# Side-chain chemistry at a minibinder interface with a DUF3127 protein

The target is a DUF3127 domain-containing protein from Flavobacteriales, and the sequence used here may represent one domain of it.

Target sequence: MSNLSTEGKLKRIHEEQIINERFKKREFVIETEEQYSQTLIFQLVQDKTNIIDNFKIGDKIEVYFNLRGREWQRDTDSEIRVFNTLDAWRIEKLTENDSITSEVNDQNIDATPTSENILKDEDEDDLPF

The site consists mainly of β-strands and adjoining loops. It presents nonpolar side chains (I19, F23, V45, W72, F83), neutral polar ones (Q17, N20, Q43, Q46) and basic ones (R22, K25, R68, R70, R74, R81). The binder is a helical protein of 67 residues.

Starting sequence: PSLLDEADEVLEALRELAEEDPEEARDNGYSAFNYFIRQAEARGDEEAEEEIEERFGEFFDYAEALA

A model of the two together, with the target as the first chain:
């Protein structure tokens, strides 16, 4: 099972829909930042509905999701329709530099390890150059 | 309650919603369907999976007829 994810700017957060005490969902919309931007609606179900509370409109985020879909039709002589949903299960806020991370000429910097991304000193926010 | 019992409770609420807003009920029904199917698959419970497909299918037929 591969991790499906996409990046975009959080455009809308819909009201939580509580069907009953057994099922609830919340939808949110992002707009991708590619040449032909796409508007995508995702859903958070059950205990995942709270995930979006940590974000606000305009945040640049990466959404991890499952692609789900099923057919349905009203009766055997009705048109068959397919509904697809994007079931989000994790959302991460992106900083401006992380979303693109153009790897300038394969720097191989080891600033990515978990233990010393920062020198614990304030080098200012600029890289030392 | 069993997974099927939980699904039936949601389906009952969805049918009530469909009487007021069939389109919204259908959208929420699809969300719930995907959730309960995933639960049945995770448990390896093929019988529950088949029952969930049938019962949500009946709901989708119901909601479509109201739209």
């Amino acid at each position: 099972m591969s991790n499906l994810s996409t990046e975009g700017k959080l455009k809308r957060i819909h009201e939580e829909q509580i069907i009953n005490e057994r099922f609830k969902k919340r939808e949110f919309v992002i707009e991708t930042e590619e040449q032909y931007s796409q508007t995508l609606i995702f859903q958070l179900v059950q205990d995942k509905t709270n995930i979006i509370d940590n974000f606000k409109i305009g945040d640049k985020i990466e959404v991890y999701f499952n692609l789900r879909g099923r057919e349905w039709q009203r009766d055997t002589d009705s048109e068959i329709r397919v509904f697809n949903t994007l079931d989000a299960w994790r959302i991460e806020k992106l900083t401006e530099n992380d979303s693109i991370t153009s790897e300038v000429n394969d720097q191989n910097i080891d600033a990515t390890p978990t233990s010393e991304n920062i020198l614990k000193d304030e080098d200012e926010d600029d890289l030392p150059f | 309650p069993s997974l099927l019992d939980e699904a039936d409770e949601v389906l009952e609420a969805l049918r009530e919603l469909a009487e007021e807003d069939p389109e919204e009920a259908r959208d929420n029904g699809y969300s719930a369907f995907n959730y309960f199917i995933r639960q049945a698959e995770a448990r390896g419970d093929e019988e529950a999976e088949e029952e969930i497909e049938e019962r949500f299918g009946e709901f989708f037929d119901y909601a479509e007829a109201l739209a």

All structures are models, and every statement about binding is a prediction drawn from the computed interface, not a measurement. Each design is built on the running best and compared with it. Substitutions always refer to the binder, whose starting sequence has no reliably modelled position on the target.

## Helix 2 and its neighbours

The first design combines P1Q, R26E, Y30M and F33W, and is predicted to stabilize the complex. A defined binding mode emerges, in which E26 forms a salt bridge with target R81, M30 rests against target F83, and W33 lies against target R70 and W72. Q1 makes no persistent contact. Exchanging a positive charge for a negative one plausibly suits this basic surface, although no single substitution can be credited. All four enter the running best.

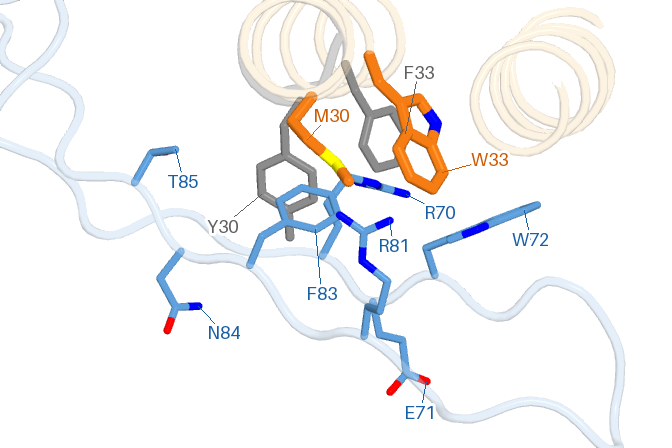
Y30M and F33W near target R70, W72 and F83, with old side chains in gray, new ones in orange and target residues in blue. The close-ups each come from a single predicted structure, whose polar contacts are dashed; some don't hold up in repeat predictions, and the text doesn't count them.

With E6D, S31M, E53R and F60Q, predicted affinity is lower, and the binder can no longer be placed reliably. In the running best, E6 and E53 pair with target R22 and R70, F60 contacts target W72, and S31 sits against target F23 while hydrogen-bonding to K25 and Q43. Methionine cannot replace the serine hydroxyl, and R53 would put a positive charge beside R70. Either could contribute, and the set is discarded.

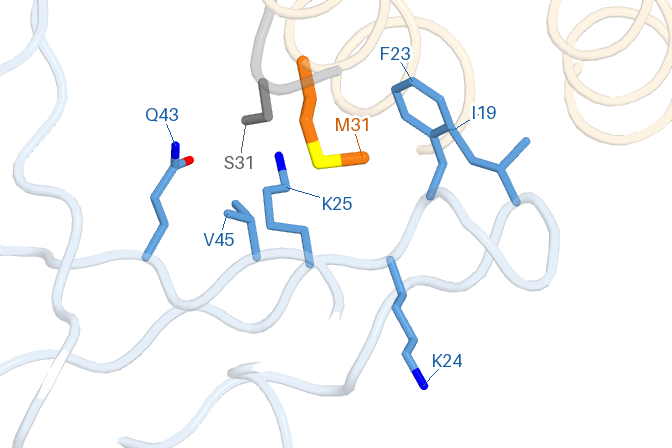
S31M beside target F23, K25 and Q43.

D27Q, M30I, A32L and D61S together leave predicted affinity essentially unchanged. Q27, like the aspartate, only grazes target K25, I30 still meets target F83, and L32 contacts target I19 where alanine met F23. S61 gives up the salt bridge to target R74. Elsewhere, binder N28 and N34 gain hydrogen bonds while V10 and S31 lose some packing. Gains and losses may cancel, and the running best is retained.

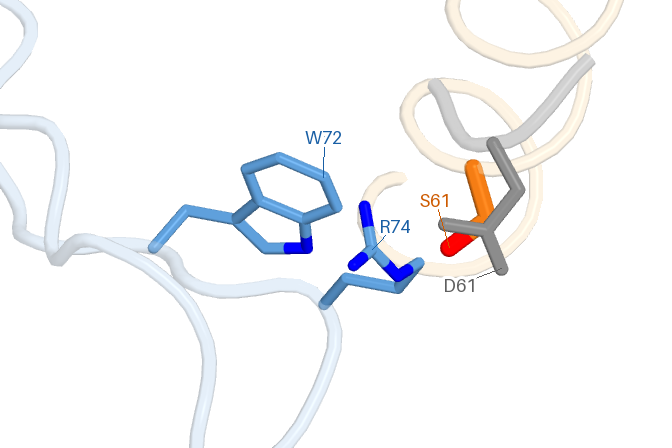
D61S near target W72 and R74.

Y35I alone is predicted to destabilize the complex, and it is not kept. The tyrosine lies across target F23, V45 and Q46, whereas the isoleucine design has no dependable binding mode. A shorter, branched side chain probably cannot cover the same surface as the ring, so hydrophobicity alone appears insufficient here.

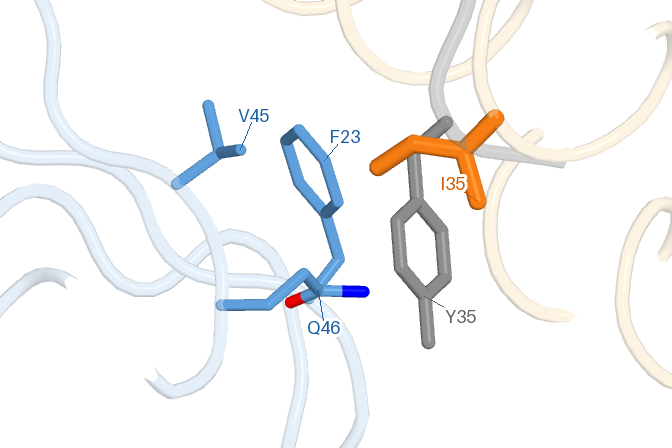
Y35I beside target F23, V45 and Q46.

## The surface around target I19 and the flanking arginines

Predicted affinity is much lower for L14Q, E26D, N28F and D61E, which are rejected. Before the change, binder L14 and N28 both contact target I19, while E26 and D61 pair with target R81 and R74. Afterwards the binder's position is uncertain. Glutamine makes a nonpolar contact polar, phenylalanine may crowd I19, and both acids change their reach, but these effects cannot be separated.

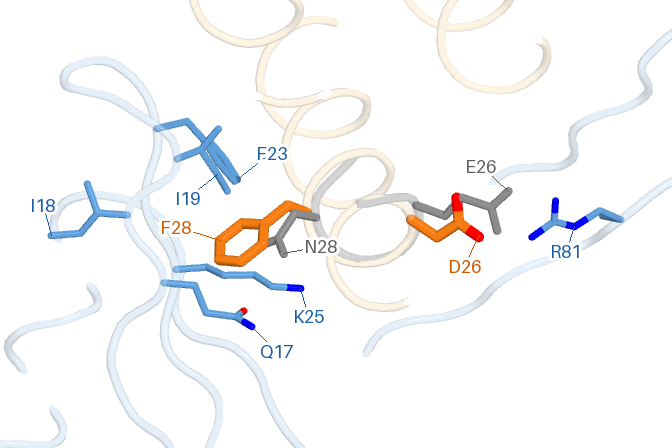
N28F and E26D, laid onto the earlier design's pose, near target Q17, I19, K25 and R81.

The combination V10S, M30V, W33E and R38D makes no appreciable difference to predicted affinity. S10 trades contact with target R22 and F23 for a hydrogen bond to N20, and V30 no longer reaches target F83. E33 loses target W72 but forms a salt bridge with R70, while D38 turns a like-charge encounter with target R68 into an ion pair. These polar gains may offset the lost packing and the loss of binder D61's salt bridge. None of the four is adopted.

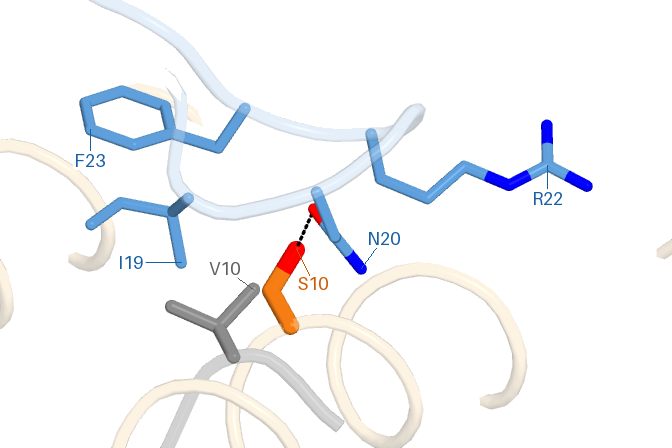
V10S near target N20, R22 and F23.

E24Q is likewise neutral in the prediction and is not carried forward. The glutamate's hydrogen bond to target Q17 fades to a marginal contact, while binder N28 gains one to target K25. The bond from position 24 thus seems dispensable, or easily compensated.

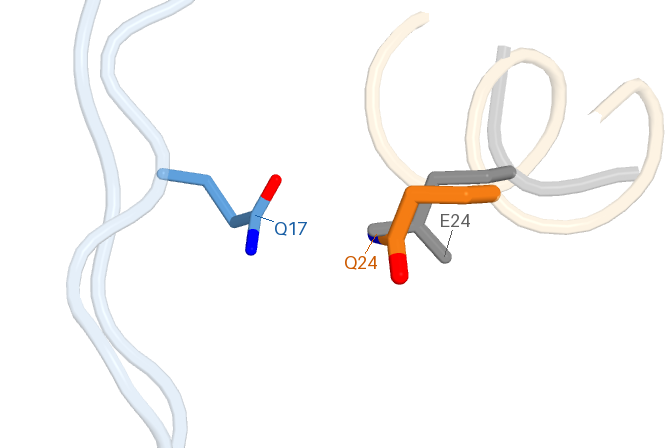
E24Q beside target Q17.

E9D, V10N, R38Q and E64R are predicted to destabilize the complex severely, leaving no credible binding mode, and are set aside. In the running best, the E9 backbone hydrogen-bonds to target N20, V10 meets target R22 and F23, and R38 lies against target R68. E64 bridges target R74 and R81, so an arginine here would replace attraction with repulsion. That is a likely cause, though it is not tested alone.

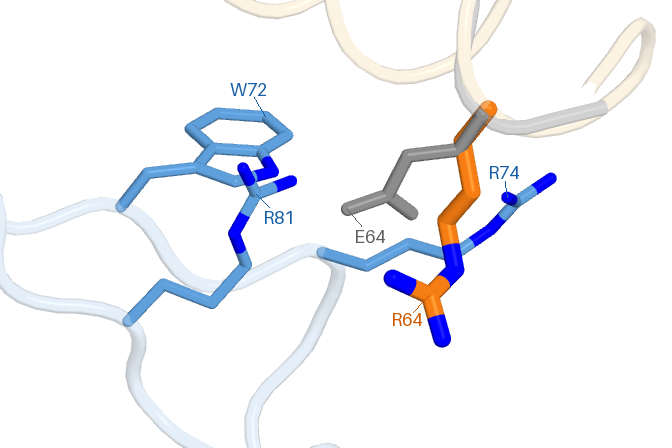
E64R, laid onto the earlier design's pose, near target W72, R74 and R81.

## Target W72 and the edge of F23

For E64D, predicted affinity is higher. Aspartate preserves the salt bridges to target R74 and R81 and adds contact with W72. The gain comes even though binder D61 loses its salt bridge to R74 and binder I37 its contact with target R70. The shorter acid may fit this cluster more snugly, and D64 joins the running best.

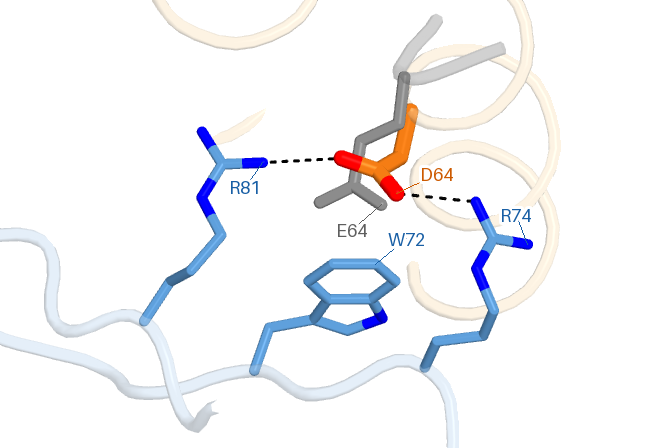
E64D among target W72, R74 and R81.

S31Y sharply lowers predicted affinity and is discarded. Serine fits against target F23 and K25 and hydrogen-bonds to K25 and Q43, but with tyrosine no trustworthy complex is obtained. Because tyrosine also has a hydroxyl, size is the likelier problem, a reading consistent with the earlier design containing S31M.

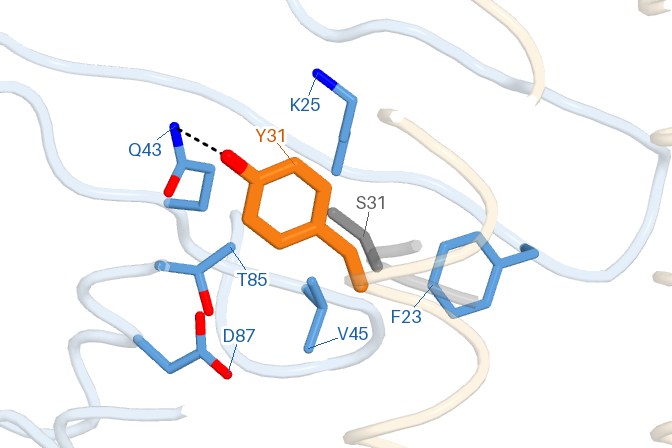
S31Y near target F23, K25 and Q43.

F60M is predicted to stabilize the complex and is carried forward. Methionine meets the same target residues as phenylalanine, W72 and F83, and its flexibility may let it settle better between the rings. The surrounding contacts also shift. Binder E6 gains a salt bridge to target R22, N28 replaces E24 as the hydrogen-bond partner of target Q17, and W33 leaves target W72. The benefit therefore need not be purely local.

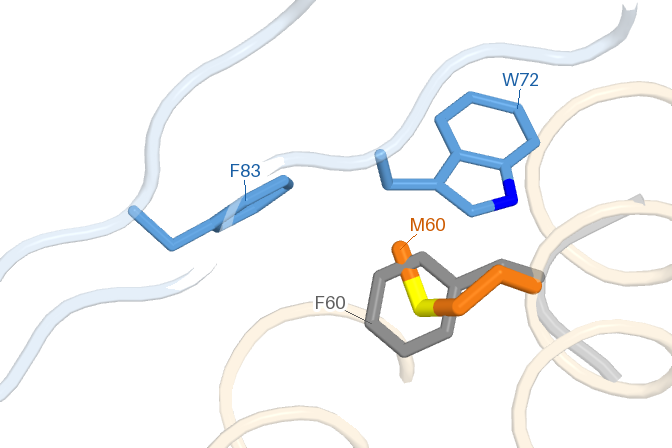
F60M against target W72 and F83.

## Target R68, R22 and R70

R38K leaves predicted affinity about where it was, so the running best stands. Lysine loses the arginine's packing against target R68 but still holds a positive charge near it. The substitution presumably does little because the electrostatic mismatch remains.

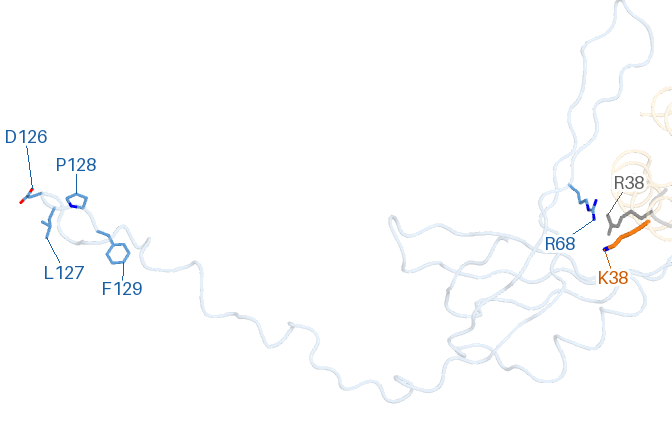
R38K near target R68 and the target's C-terminal residues D126 to F129.

Predicted affinity rises with E6M, which enters the running best. Glutamate both lies against target R22 and forms a salt bridge with it, whereas methionine keeps only the packing. An exposed ion pair may yield little once the cost of shedding water is paid, and methionine may better suit the aliphatic part of the arginine.

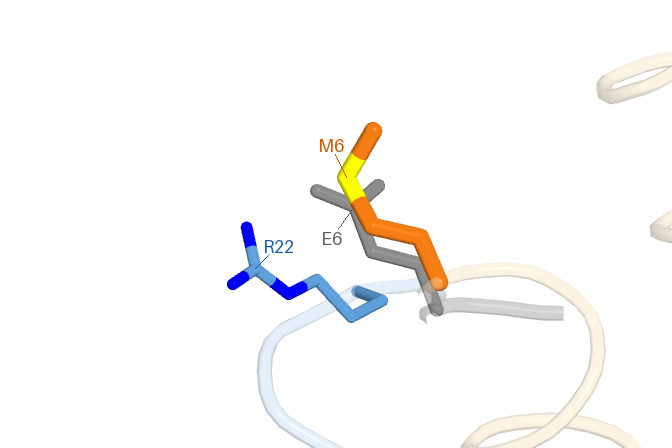
E6M beside target R22.

The same exchange in helix 3, E53M, is predicted to destabilize the complex and is rejected. The salt bridge to target R70 disappears, and methionine scarcely reaches that residue. Binder Y35 also loses contact with target V45, alongside shifts near target Q17 and R22. Unlike position 6, position 53 appears to contribute through its charge, which also fits the earlier design containing E53R.

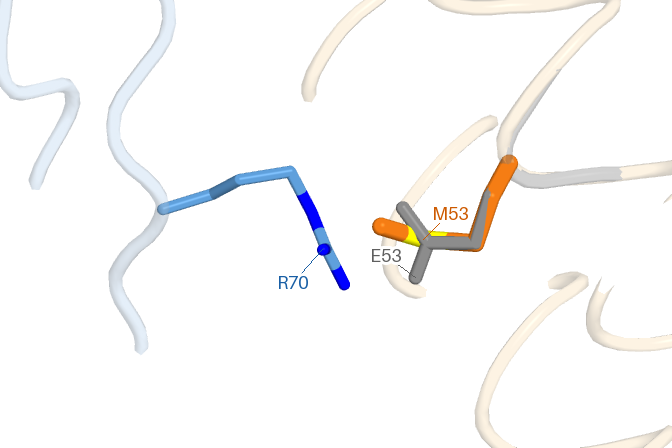
E53M near target R70, with the old binder laid onto the new pose.

E9R, V10M, E24H and D61L give a much lower predicted affinity and are not retained. R9 faces target R22 with a like charge, where glutamate made a salt bridge and a backbone hydrogen bond to target N20. M10 contacts target I19 and F23 instead of R22 and F23, H24 hydrogen-bonds to target Q17, and L61 replaces hydrogen bonds to target W72 and R74 with packing. Meanwhile binder L14 loses target I19, and S31 loses target F23 and its bond to K25. Repulsion and disturbed central packing may together outweigh the new contacts.

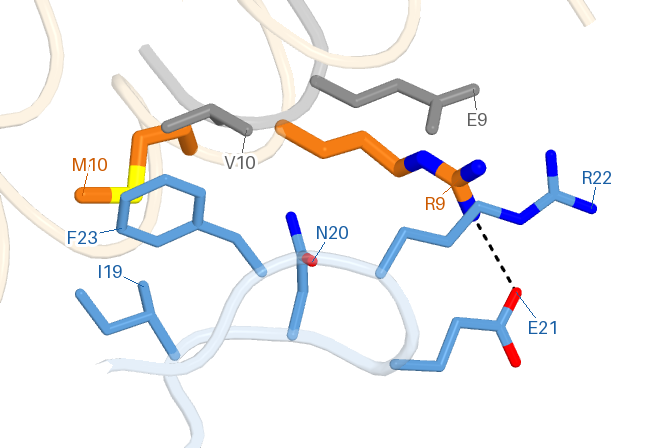
V10M and E9R near target I19, N20, R22 and F23.

D5E, A13D, R38M and E54R are together predicted to stabilize the complex, and all are kept. Positions 5 and 54 make no lasting target contact before or after. D13 exchanges alanine's contact with target I19 for a hydrogen bond to N20, and M38 preserves packing against target R68 without the adjacent positive charge. These two are the more obvious candidates for the gain, but neither is isolated.

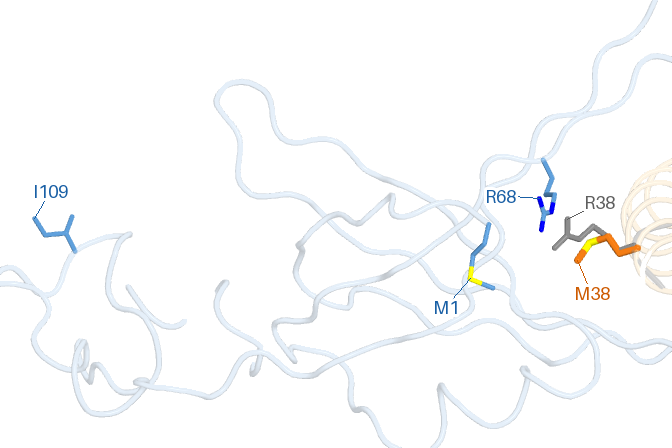
R38M near target R68, with target M1 and I109 also drawn.

## The resulting interface

This last design is the best overall, with a confidently modelled interface and a predicted affinity far above that of the starting sequence. It carries P1Q, D5E, E6M, A13D, R26E, Y30M, F33W, R38M, E54R, F60M and E64D.

Final sequence: QSLLEMADEVLEDLRELAEEDPEEAEDNGMSAWNYFIMQAEARGDEEAEEEIERRFGEFMDYADALA

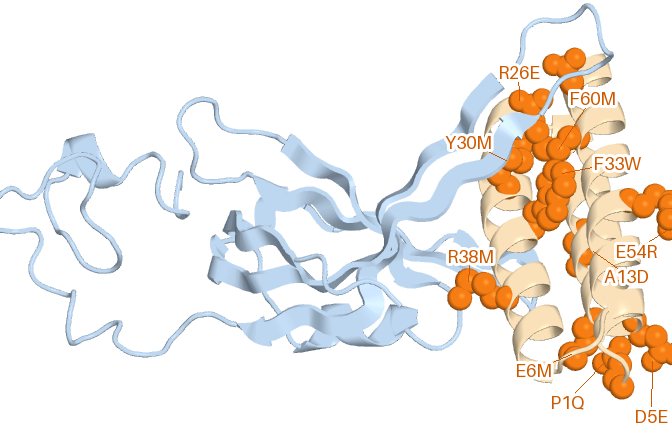
The final complex, with the target in pale blue, the binder in pale orange and side chains that differ from the start as orange spheres.

The predictions favor a small hydrogen-bonding residue at binder position 31, facing target F23, K25 and Q43, and tyrosine at 35 to span target F23, V45 and Q46. They also favor methionine at 60 against target W72 and F83, and at 6 along target R22. Binder V10, L14, M30 and W33 supply further packing, although positions 10, 30 and 33 tolerate change in combination.

The target's arginines call for different partners. Single substitutions support glutamate at binder position 53 for R70 and aspartate at 64 for R74 and R81. The evidence is less direct for the acids at 9 and 26, which pair with R22 and R81, for uncharged M38 beside R68, and for D13 at N20. In these models, the changes to avoid are bulk at 31, a short branched residue at 35, loss of the acid at 53, and probably positive charge at 9 or 64.